CsgB is the minor subunit of curli, the amyloid fibres of Escherichia coli. The site considered here is made mostly of β-strands, with exposed edges near the C-terminus and an adjoining sheet face, where hydrophobic side chains lie beside charged ones.

Target sequence: RGCNPTSSKFIHTWLRFGEIMRGSLSAQLRQGGSKLLAVVAQEGSSNRAKIDQTGDYNLAYIDQAGSANDASISQGAYGNTAMIIQKGSGNKANITQYGTQKTAIVVQRQSQMAIRVTQR

The starting design, a 71-residue minibinder: QDTDVEASPGSFAVVMTGNKPFRRKIRKLAEKALEAESEEALRQALKDIRKAGEEEAAKAAKKHGLRVYNQ

The predicted pose of the binder on its target:
Amino acid sequence: RGCNPTSSKFIHTWLRFGEIMRGSLSAQLRQGGSKLLAVVAQEGSSNRAKIDQTGDYNLAYIDQAGSANDASISQGAYGNTAMIIQKGSGNKANITQYGTQKTAIVVQRQSQMAIRVTQR
Amino acid sequence: QDTDVEASPGSFAVVMTGNKPFRRKIRKLAEKALEAESEEALRQALKDIRKAGEEEAAKAAKKHGLRVYNQ
């Protein structure tokens, strides 16, 4: 039996062979709106992810592999897509989308890299 | 209406307005991940999402040369 297709949805995974490492991986989610989709895929240790979504039809995806990576997505209005893909250690990424139908994709494959994207 | 990017060397971002085909593609893949019935299916769906994002970013970066775009 399917879920309500108009509801907001969230996927969070730990990719260590059935083992849950809550102390080493952290994800925070806030969704205030409809048809919002958040995906947090974390592998490794000490990665932190935060997604704050309001409005409608926003999609957030955080994919962290490695250690001590920090990713944050904040979306409002509608139709926005944000992706943060981090490999390595100690990377920081922040995407804030105030406008509508904006797309931001951050890719960090080294270590100790930082980026902040704001779209109005 | 403006886009601000503050980045250390080595990071890059692709920013744009629109791109409904990409948004539709990623949403469909994410919904497939929601429907995954095994750890293997979930991992594959998440890998597909990552590949789509990396490919889109690489395509846009090649076309524009820089990592930051104003709309």
């Amino acid at each position: 039996r399917g879920c309500n297709p108009t509801s907001s949805k969230f996927i969070h995974t730990w990719l260590r062979f059935g083992e849950i490492m809550r102390g080493s991986l952290s994800a925070q989610l806030r969704q205030g709106g409809s048809k919002l989709l958040a995906v947090v895929a974390q592998e490794g240790s000490s990665n932190r992810a935060k997604i704050d979504q309001t409005g409608d039809y926003n999609l957030a995806y955080i994919d962290q592999a490695g250690s001590a990576n920090d990713a944050s997505i904040s979306q409002g209005a509608y139709g926005n897509t944000a992706m943060i893909i981090q490999k390595g250690s100690g990377n920081k990424a922040n995407i804030t989308q105030y406008g509508t139908q904006k797309t931001a994709i951050v890719v960090q494959r080294q270590s100790q890299m930082a980026i902040r994207v704001t779209q109005r | 209406q403006d886009t601000d990017v503050e980045a250390s060397p080595g990071s890059f971002a692709v920013v744009m307005t629109g791109n409904k085909p990409f948004r539709r593609k990623i949403r469909k893949l994410a919904e497939k991940a929601l429907e995954a019935e095994s750890e293997e299916a979930l991992r594959q769906a998440l890998k597909d999402i990552r590949k789509a994002g990396e490919e889109e970013a690489a395509k846009a970066a090649k076309k524009h040369g820089l990592r930051v775009y104003n709309q």

All structures and changes in binding described here are a model's predictions, and none has been tested at the bench.

In the starting complex, the binder's first strand and flanking loops pair with the target backbone from Ala114 to Arg120, and its second strand runs along target Thr103 and Ile105. Two binder helices cover the sheet face, including target Leu37, Leu59, Tyr61 and Met83. Each trial mutates the parent sequence, meaning the best design so far, and mutation names always refer to the binder.

## Trial 1: F22L, L34M, E54D

With F22L, L34M and E54D, predicted affinity decreases sharply, and the parent sequence stays. In the parent, binder Phe22 rests on target Met83, Thr103 and Ile105, binder Leu34 meets target Lys9 and Ile11, and binder Glu54 forms a salt bridge with target Arg109. The variant cannot be placed reliably. Though the mutations look conservative, leucine covers less surface than phenylalanine and aspartate has less reach than glutamate, so several losses may add up.

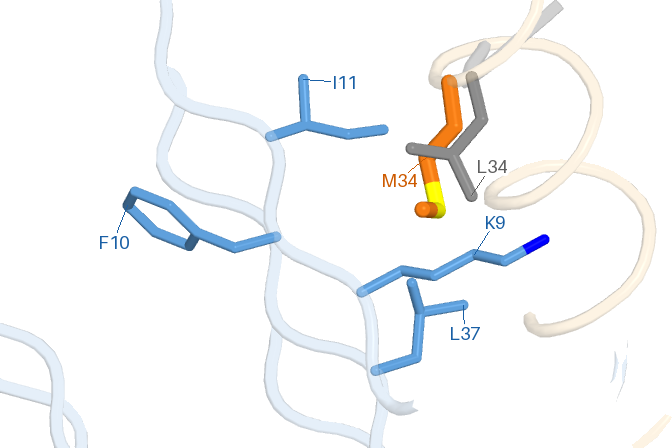
L34M laid onto the parent's pose near target Lys9 and Ile11, with the old side chain gray, the new one orange and target residues blue. Throughout, dashed lines are the polar contacts of just the one model drawn; the text goes by what most predictions agree on, which may be fewer bonds.

## Trial 2: F12A, Q71N

F12A and Q71N leave predicted affinity about the same and are not kept. Binder Phe12 lies against target Val107, which alanine only grazes, and binder residue 71 loses a faint contact with target Lys102. Binder Val15 also slips off target Gln119. The aromatic ring at position 12 appears dispensable.

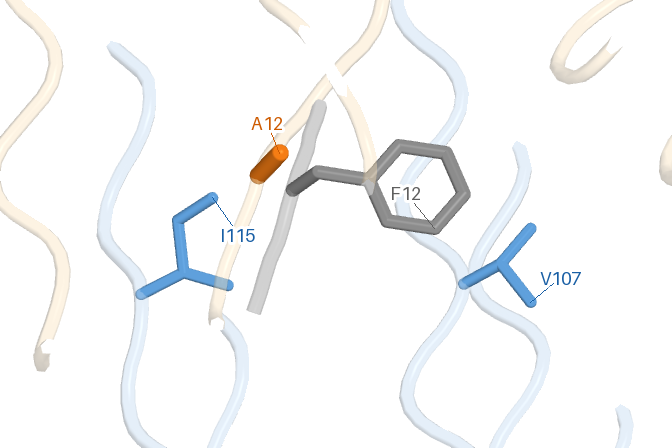
F12A beside target Val107 and Ile115.

## Trial 3: D4E, L42Q

The variant carrying D4E and L42Q is level with the parent by the score, so the parent remains. In the binder's first strand, Glu4 keeps the backbone hydrogen bond to target Thr118 but loses aspartate's salt bridge to target Arg120, suggesting that this bridge matters little. Binder residue 42 only brushes target Ile11 and Thr13 in either form.

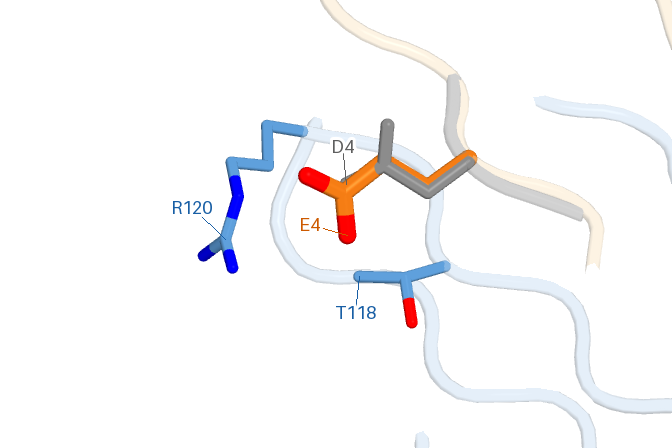
D4E with target Thr118 and Arg120.

## Trial 4: D4Y, R50Y

D4Y with R50Y is inferior by the score and is discarded. Besides replacing the acid that pairs with target Arg120, it removes Arg50 of the binder's second helix, which lies on target Ile85 and forms a salt bridge with target Asp63. No dependable pose emerges. Since losing the bridge at position 4 is tolerated in trial 3, Arg50 is the likelier loss, though a bulky Tyr4 could also interfere.

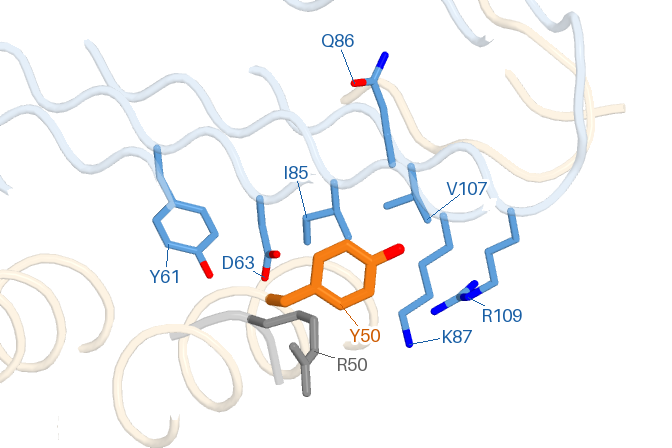
R50Y superimposed on the parent's pose, near target Asp63, Ile85 and Lys87.

## Trial 5: T3Y, F12L

Predicted affinity is essentially unchanged by T3Y and F12L, and neither is retained. The binder, however, adopts a different pose. Its residue 3 leaves the vicinity of target Thr118 and Gln119 for target Ala27. Its residue 12 leaves target Val107 to lie on target Leu37, with backbone hydrogen bonds to target Gln31, Leu36 and Ala38. This result therefore says little about leucine at the original site.

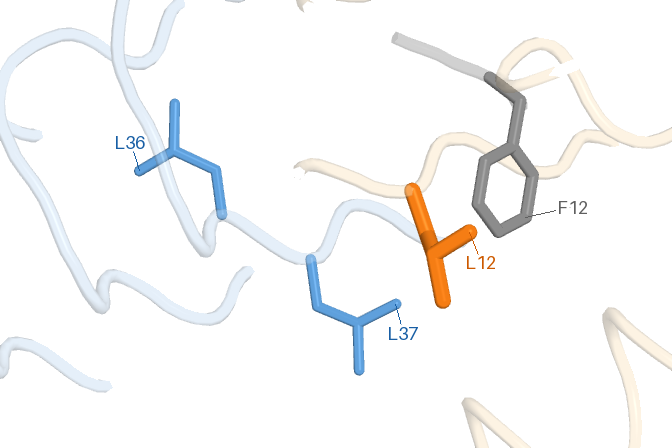
F12L near target Leu36 and Leu37, with the old binder laid onto the new pose.

## Trial 6: A7Q, R50Y

Combining A7Q with R50Y decreases predicted affinity, and the parent stands. Binder Ala7 originally sits against target Ile115, where a longer, polar glutamine may fit poorly, but the variant's placement is uncertain. A second setback involving R50Y strengthens the inference that target Asp63 favors a positive partner, without isolating that mutation.

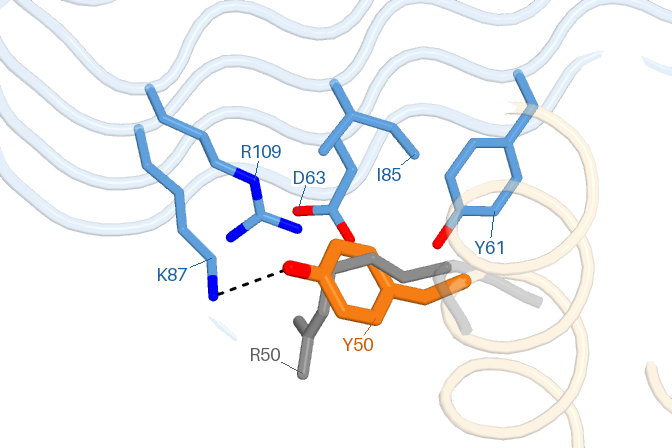
R50Y among target Tyr61, Asp63, Ile85, Lys87 and Arg109.

## Trial 7: E6F, K20E

E6F and K20E make no appreciable difference by the score and are left behind. Binder Phe6 gives up glutamate's salt bridge to target Arg116 but preserves their backbone pairing, again suggesting that this strand relies on its backbone more than its charges. Binder residue 20 loses a glancing contact with target Gln101. Elsewhere, the backbones of binder Ala33 and Ala36 gain hydrogen bonds to target Arg16, while binder Arg23 loses its bond to target Gly79.

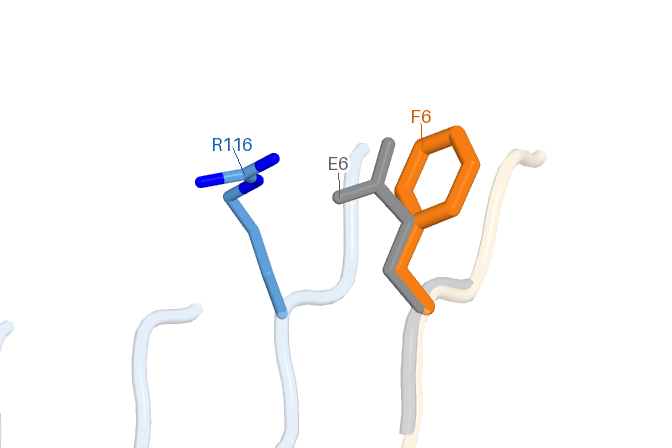
E6F next to target Arg116.

## Trial 8: G18R, G53A

Predicted affinity decreases with G18R and G53A, so both are dropped. The backbone of binder Gly18, just beyond the second strand, hydrogen-bonds to target Gln101 and Thr103, while binder Gly53 skims target Met83, Ile85 and Ile105. Glycine permits unusual turns and close approaches, so either added side chain could cause strain or crowding. Without a trustworthy pose, the cause remains open.

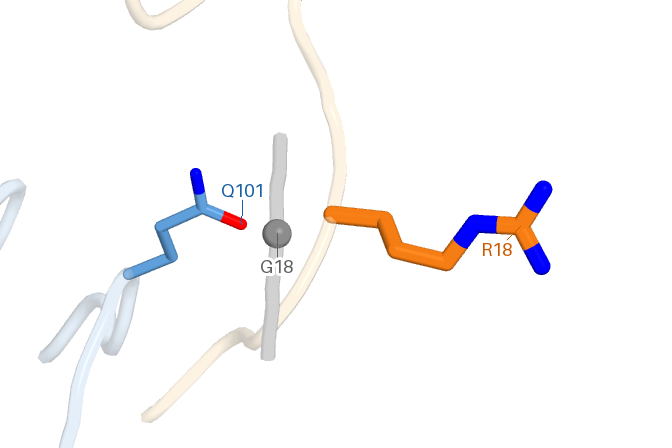
G18R placed on the parent's pose beside target Gln101.

## Trial 9: S8T, R23F

The S8T and R23F variant is superior by the score and becomes the parent sequence. Binder Thr8 repeats serine's hydrogen bonds to target Ala114. In the binder's first helix, Phe23 gives up arginine's hydrogen bond to target Gly79, stays against that residue and adds packing on target Tyr57. This aromatic contact plausibly explains the gain, although binder Arg27 also reaches target Leu59, and binder Ala33 and Ala36 gain backbone hydrogen bonds to target Arg16.

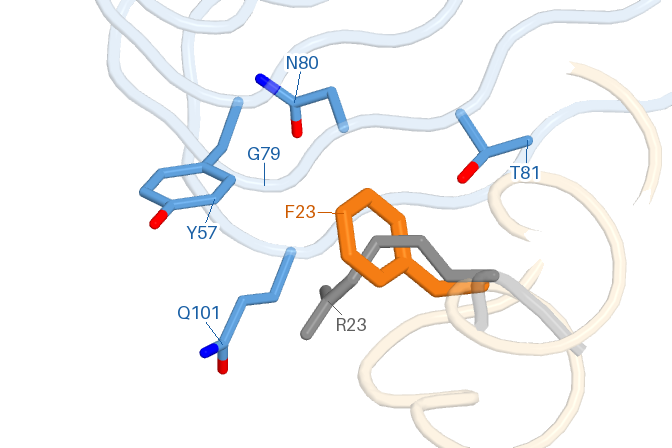
R23F with target Tyr57, Gly79 and Asn80.

## Trial 10: Q1F, E54K

Q1F and E54K give a design far inferior by the score, and it is set aside. Binder Gln1 makes only marginal contact with target Lys102, whereas binder Glu54 pairs with target Arg109. The new pose is unresolved, but lysine would put a positive charge near target Arg109 and Lys87, probably turning attraction into repulsion. Trial 1 also alters Glu54 and suffers a large loss.

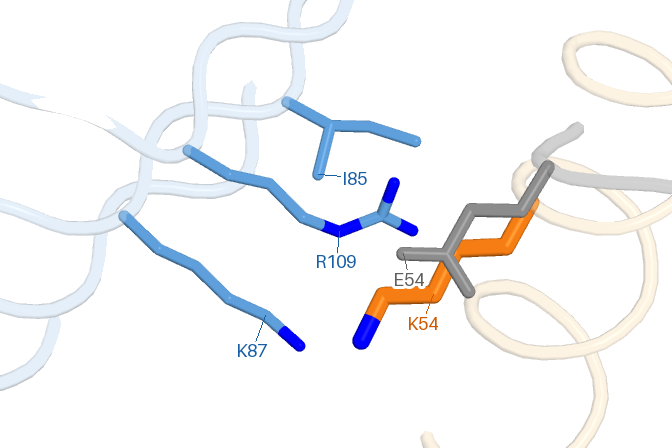
E54K overlaid on the parent's pose, with target Ile85, Lys87 and Arg109.

## Trial 11: I26M, A30N, N70L

Together, I26M, A30N and N70L decrease predicted affinity and are rejected. In the parent, binder Ile26 nestles against target Leu59 and Met83, binder Ala30 meets target Leu37, and binder Asn70 has no lasting contact. The variant has no reliable pose. A polar asparagine may suit this hydrophobic patch poorly, or a flexible methionine may fit less snugly than isoleucine.

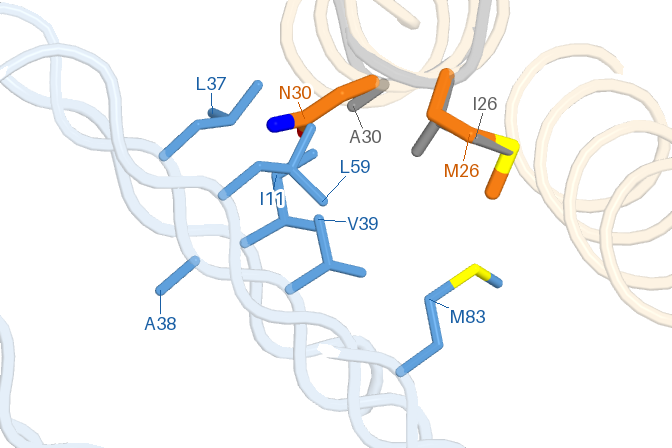
A30N and I26M laid onto the parent's pose near target Leu37, Leu59 and Met83.

## Trial 12: F12I, L46I

Predicted affinity increases greatly with F12I and L46I, and both enter the parent sequence. Binder Ile12 keeps the backbone pairing with target Val107 but packs less against it. Binder Ile46 stays on target Thr13 and Ala41 while losing a backbone hydrogen bond to target Tyr61. Elsewhere, binder Arg27 gains a hydrogen bond to the backbone of target Tyr57, and some polar contacts with target Arg16 and Arg120 disappear. These contacts do not explain so large a gain, though isoleucine's preference for strands may help at position 12.

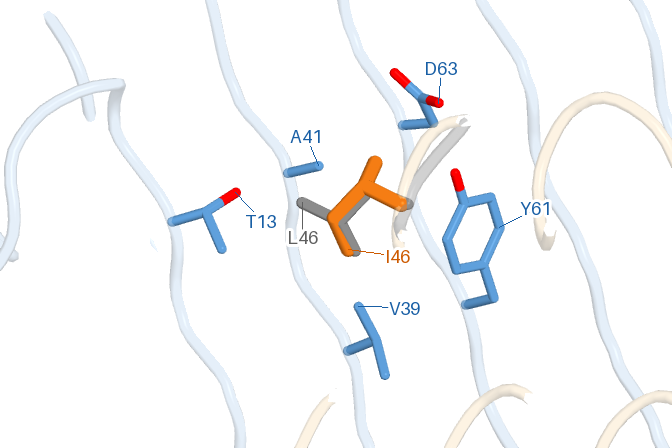
L46I among target Thr13, Val39, Ala41 and Tyr61.

## Trial 13: T17P, A61I

T17P plus A61I is inferior by the score, leaving the parent in place. Binder Thr17 lies against target Lys102 and hydrogen-bonds to it, whereas proline merely grazes target Gln101. Neighbouring binder Met16 loses its backbone hydrogen bond to target Gln119. Binder residue 61 has no steady contact in either form, so distortion of the second strand by proline is the likelier cause.

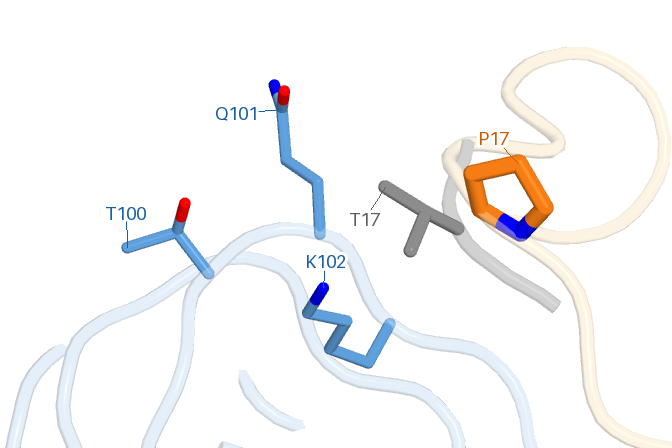
T17P beside target Thr100, Gln101 and Lys102.

## Trial 14: T17P, R67L

When T17P comes with R67L, predicted affinity decreases, and neither is kept. Binder residue 67 makes no persistent target contact before or after. Binder Pro17 again forfeits the contacts with target Lys102, and binder Met16 its bond to target Gln119. The same local damage with a different companion mutation points toward proline.

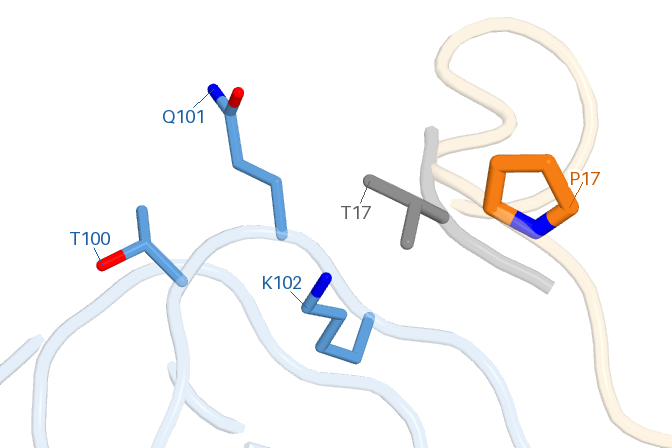
T17P with target residues Thr100 to Lys102.

## Trial 15: T3V, T17P, R27E

By the score, the combination of T3V, T17P and R27E is inferior, so the parent is unchanged. Binder residue 3 remains at the fringe of target Thr118 and Gln119, and the losses around Pro17 recur. Binder Arg27 hydrogen-bonds to the backbones of target Lys35 and Tyr57 and lies across target Leu37, Tyr57 and Leu59, while glutamate only brushes the leucines. That looks costly, but proline alone could account for the outcome.

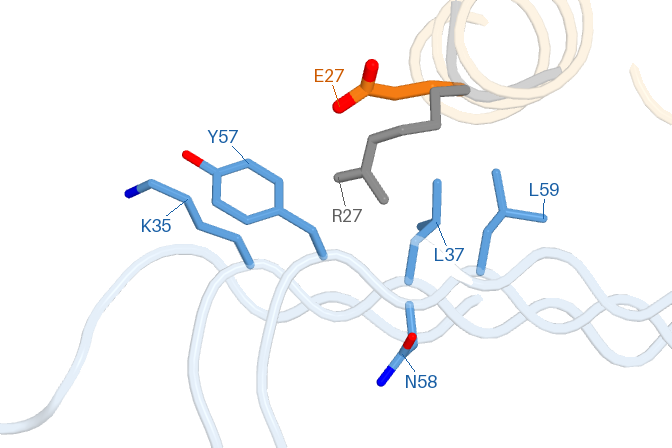
R27E near target Lys35, Leu37, Tyr57 and Leu59.

## Trial 16: R27E, E37K, L66P

R27E, E37K and L66P increase predicted affinity, and all three are carried forward. Binder Glu27 again sheds arginine's contacts, but as in trial 15, binder Phe22 gains packing on target Thr81 and binder Phe23 on target Leu59. The helix may settle differently without the long arginine. Binder residue 37, previously without steady contact, now lightly touches target Phe17, while binder residue 66 stays out of the interface. No single mutation can take the credit, but the result supports proline as the main problem in trial 15.

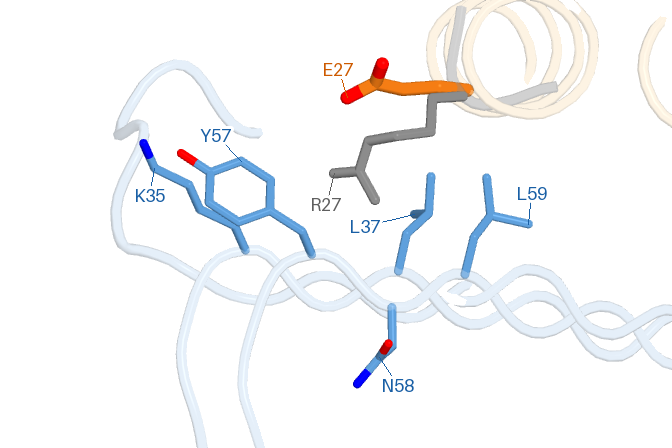
R27E shown with target Leu37, Tyr57, Asn58 and Leu59.

## Trial 17: A30F, A61I

With A30F and A61I, the design is superior by the score and replaces the parent. Where binder Ala30 reaches only target Leu37, phenylalanine spreads over target Leu37, Ala38, Val39, Leu59, Ala60 and Tyr61. Binder residue 61 still has no stable contact, so covering this hydrophobic patch is the probable source of the gain. That also fits the setback with polar Asn30 in trial 11.

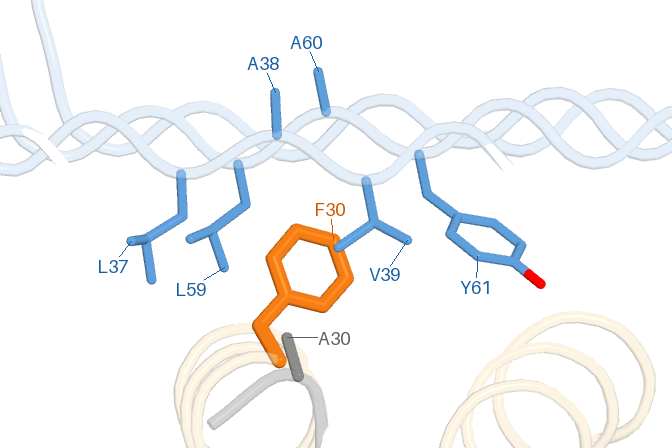
A30F with target Leu37, Val39, Leu59 and Tyr61.

## What the predictions favor

The best design comes from trial 17. It carries S8T, F12I, R23F, R27E, A30F, E37K, L46I, A61I and L66P, is far superior to the start by the score, and has a confidently modelled interface.

Final sequence: QDTDVEATPGSIAVVMTGNKPFFRKIEKLFEKALEAKSEEALRQAIKDIRKAGEEEAAKAIKKHGPRVYNQ

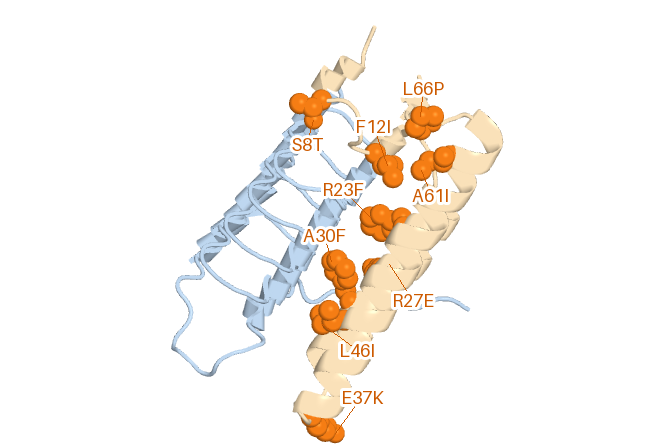
The whole final complex, with the target pale blue, the binder pale orange and side chains that differ from the start as orange spheres.

Along the target's strand edges, from Gln101 to Val107 and Ala114 to Arg120, the predictions favor continuous backbone pairing. The charges at binder positions 4 and 6 appear optional, and position 12 accommodates isoleucine and needs no aromatic ring. Binder Thr17 and Gly18 are best preserved, and every variant with proline at 17 has lower predicted affinity.

On the sheet face, they favor hydrophobic helix side chains. Binder Phe22 and Ile26 cover target Met83, binder Phe23 meets target Tyr57, and binder Phe30 spans the patch around target Leu37 and Leu59. Binder Ile46 and Ile49 rest on target Ala41 and Tyr61, respectively.

Beside that surface, they favor complementary charges, with binder Arg50 facing target Asp63 and binder Glu54 facing target Lys87 and Arg109. Removing, shortening or reversing these charged side chains is best avoided, as is a polar residue at binder position 30, though each of these cautions rests on mutations tested in combination.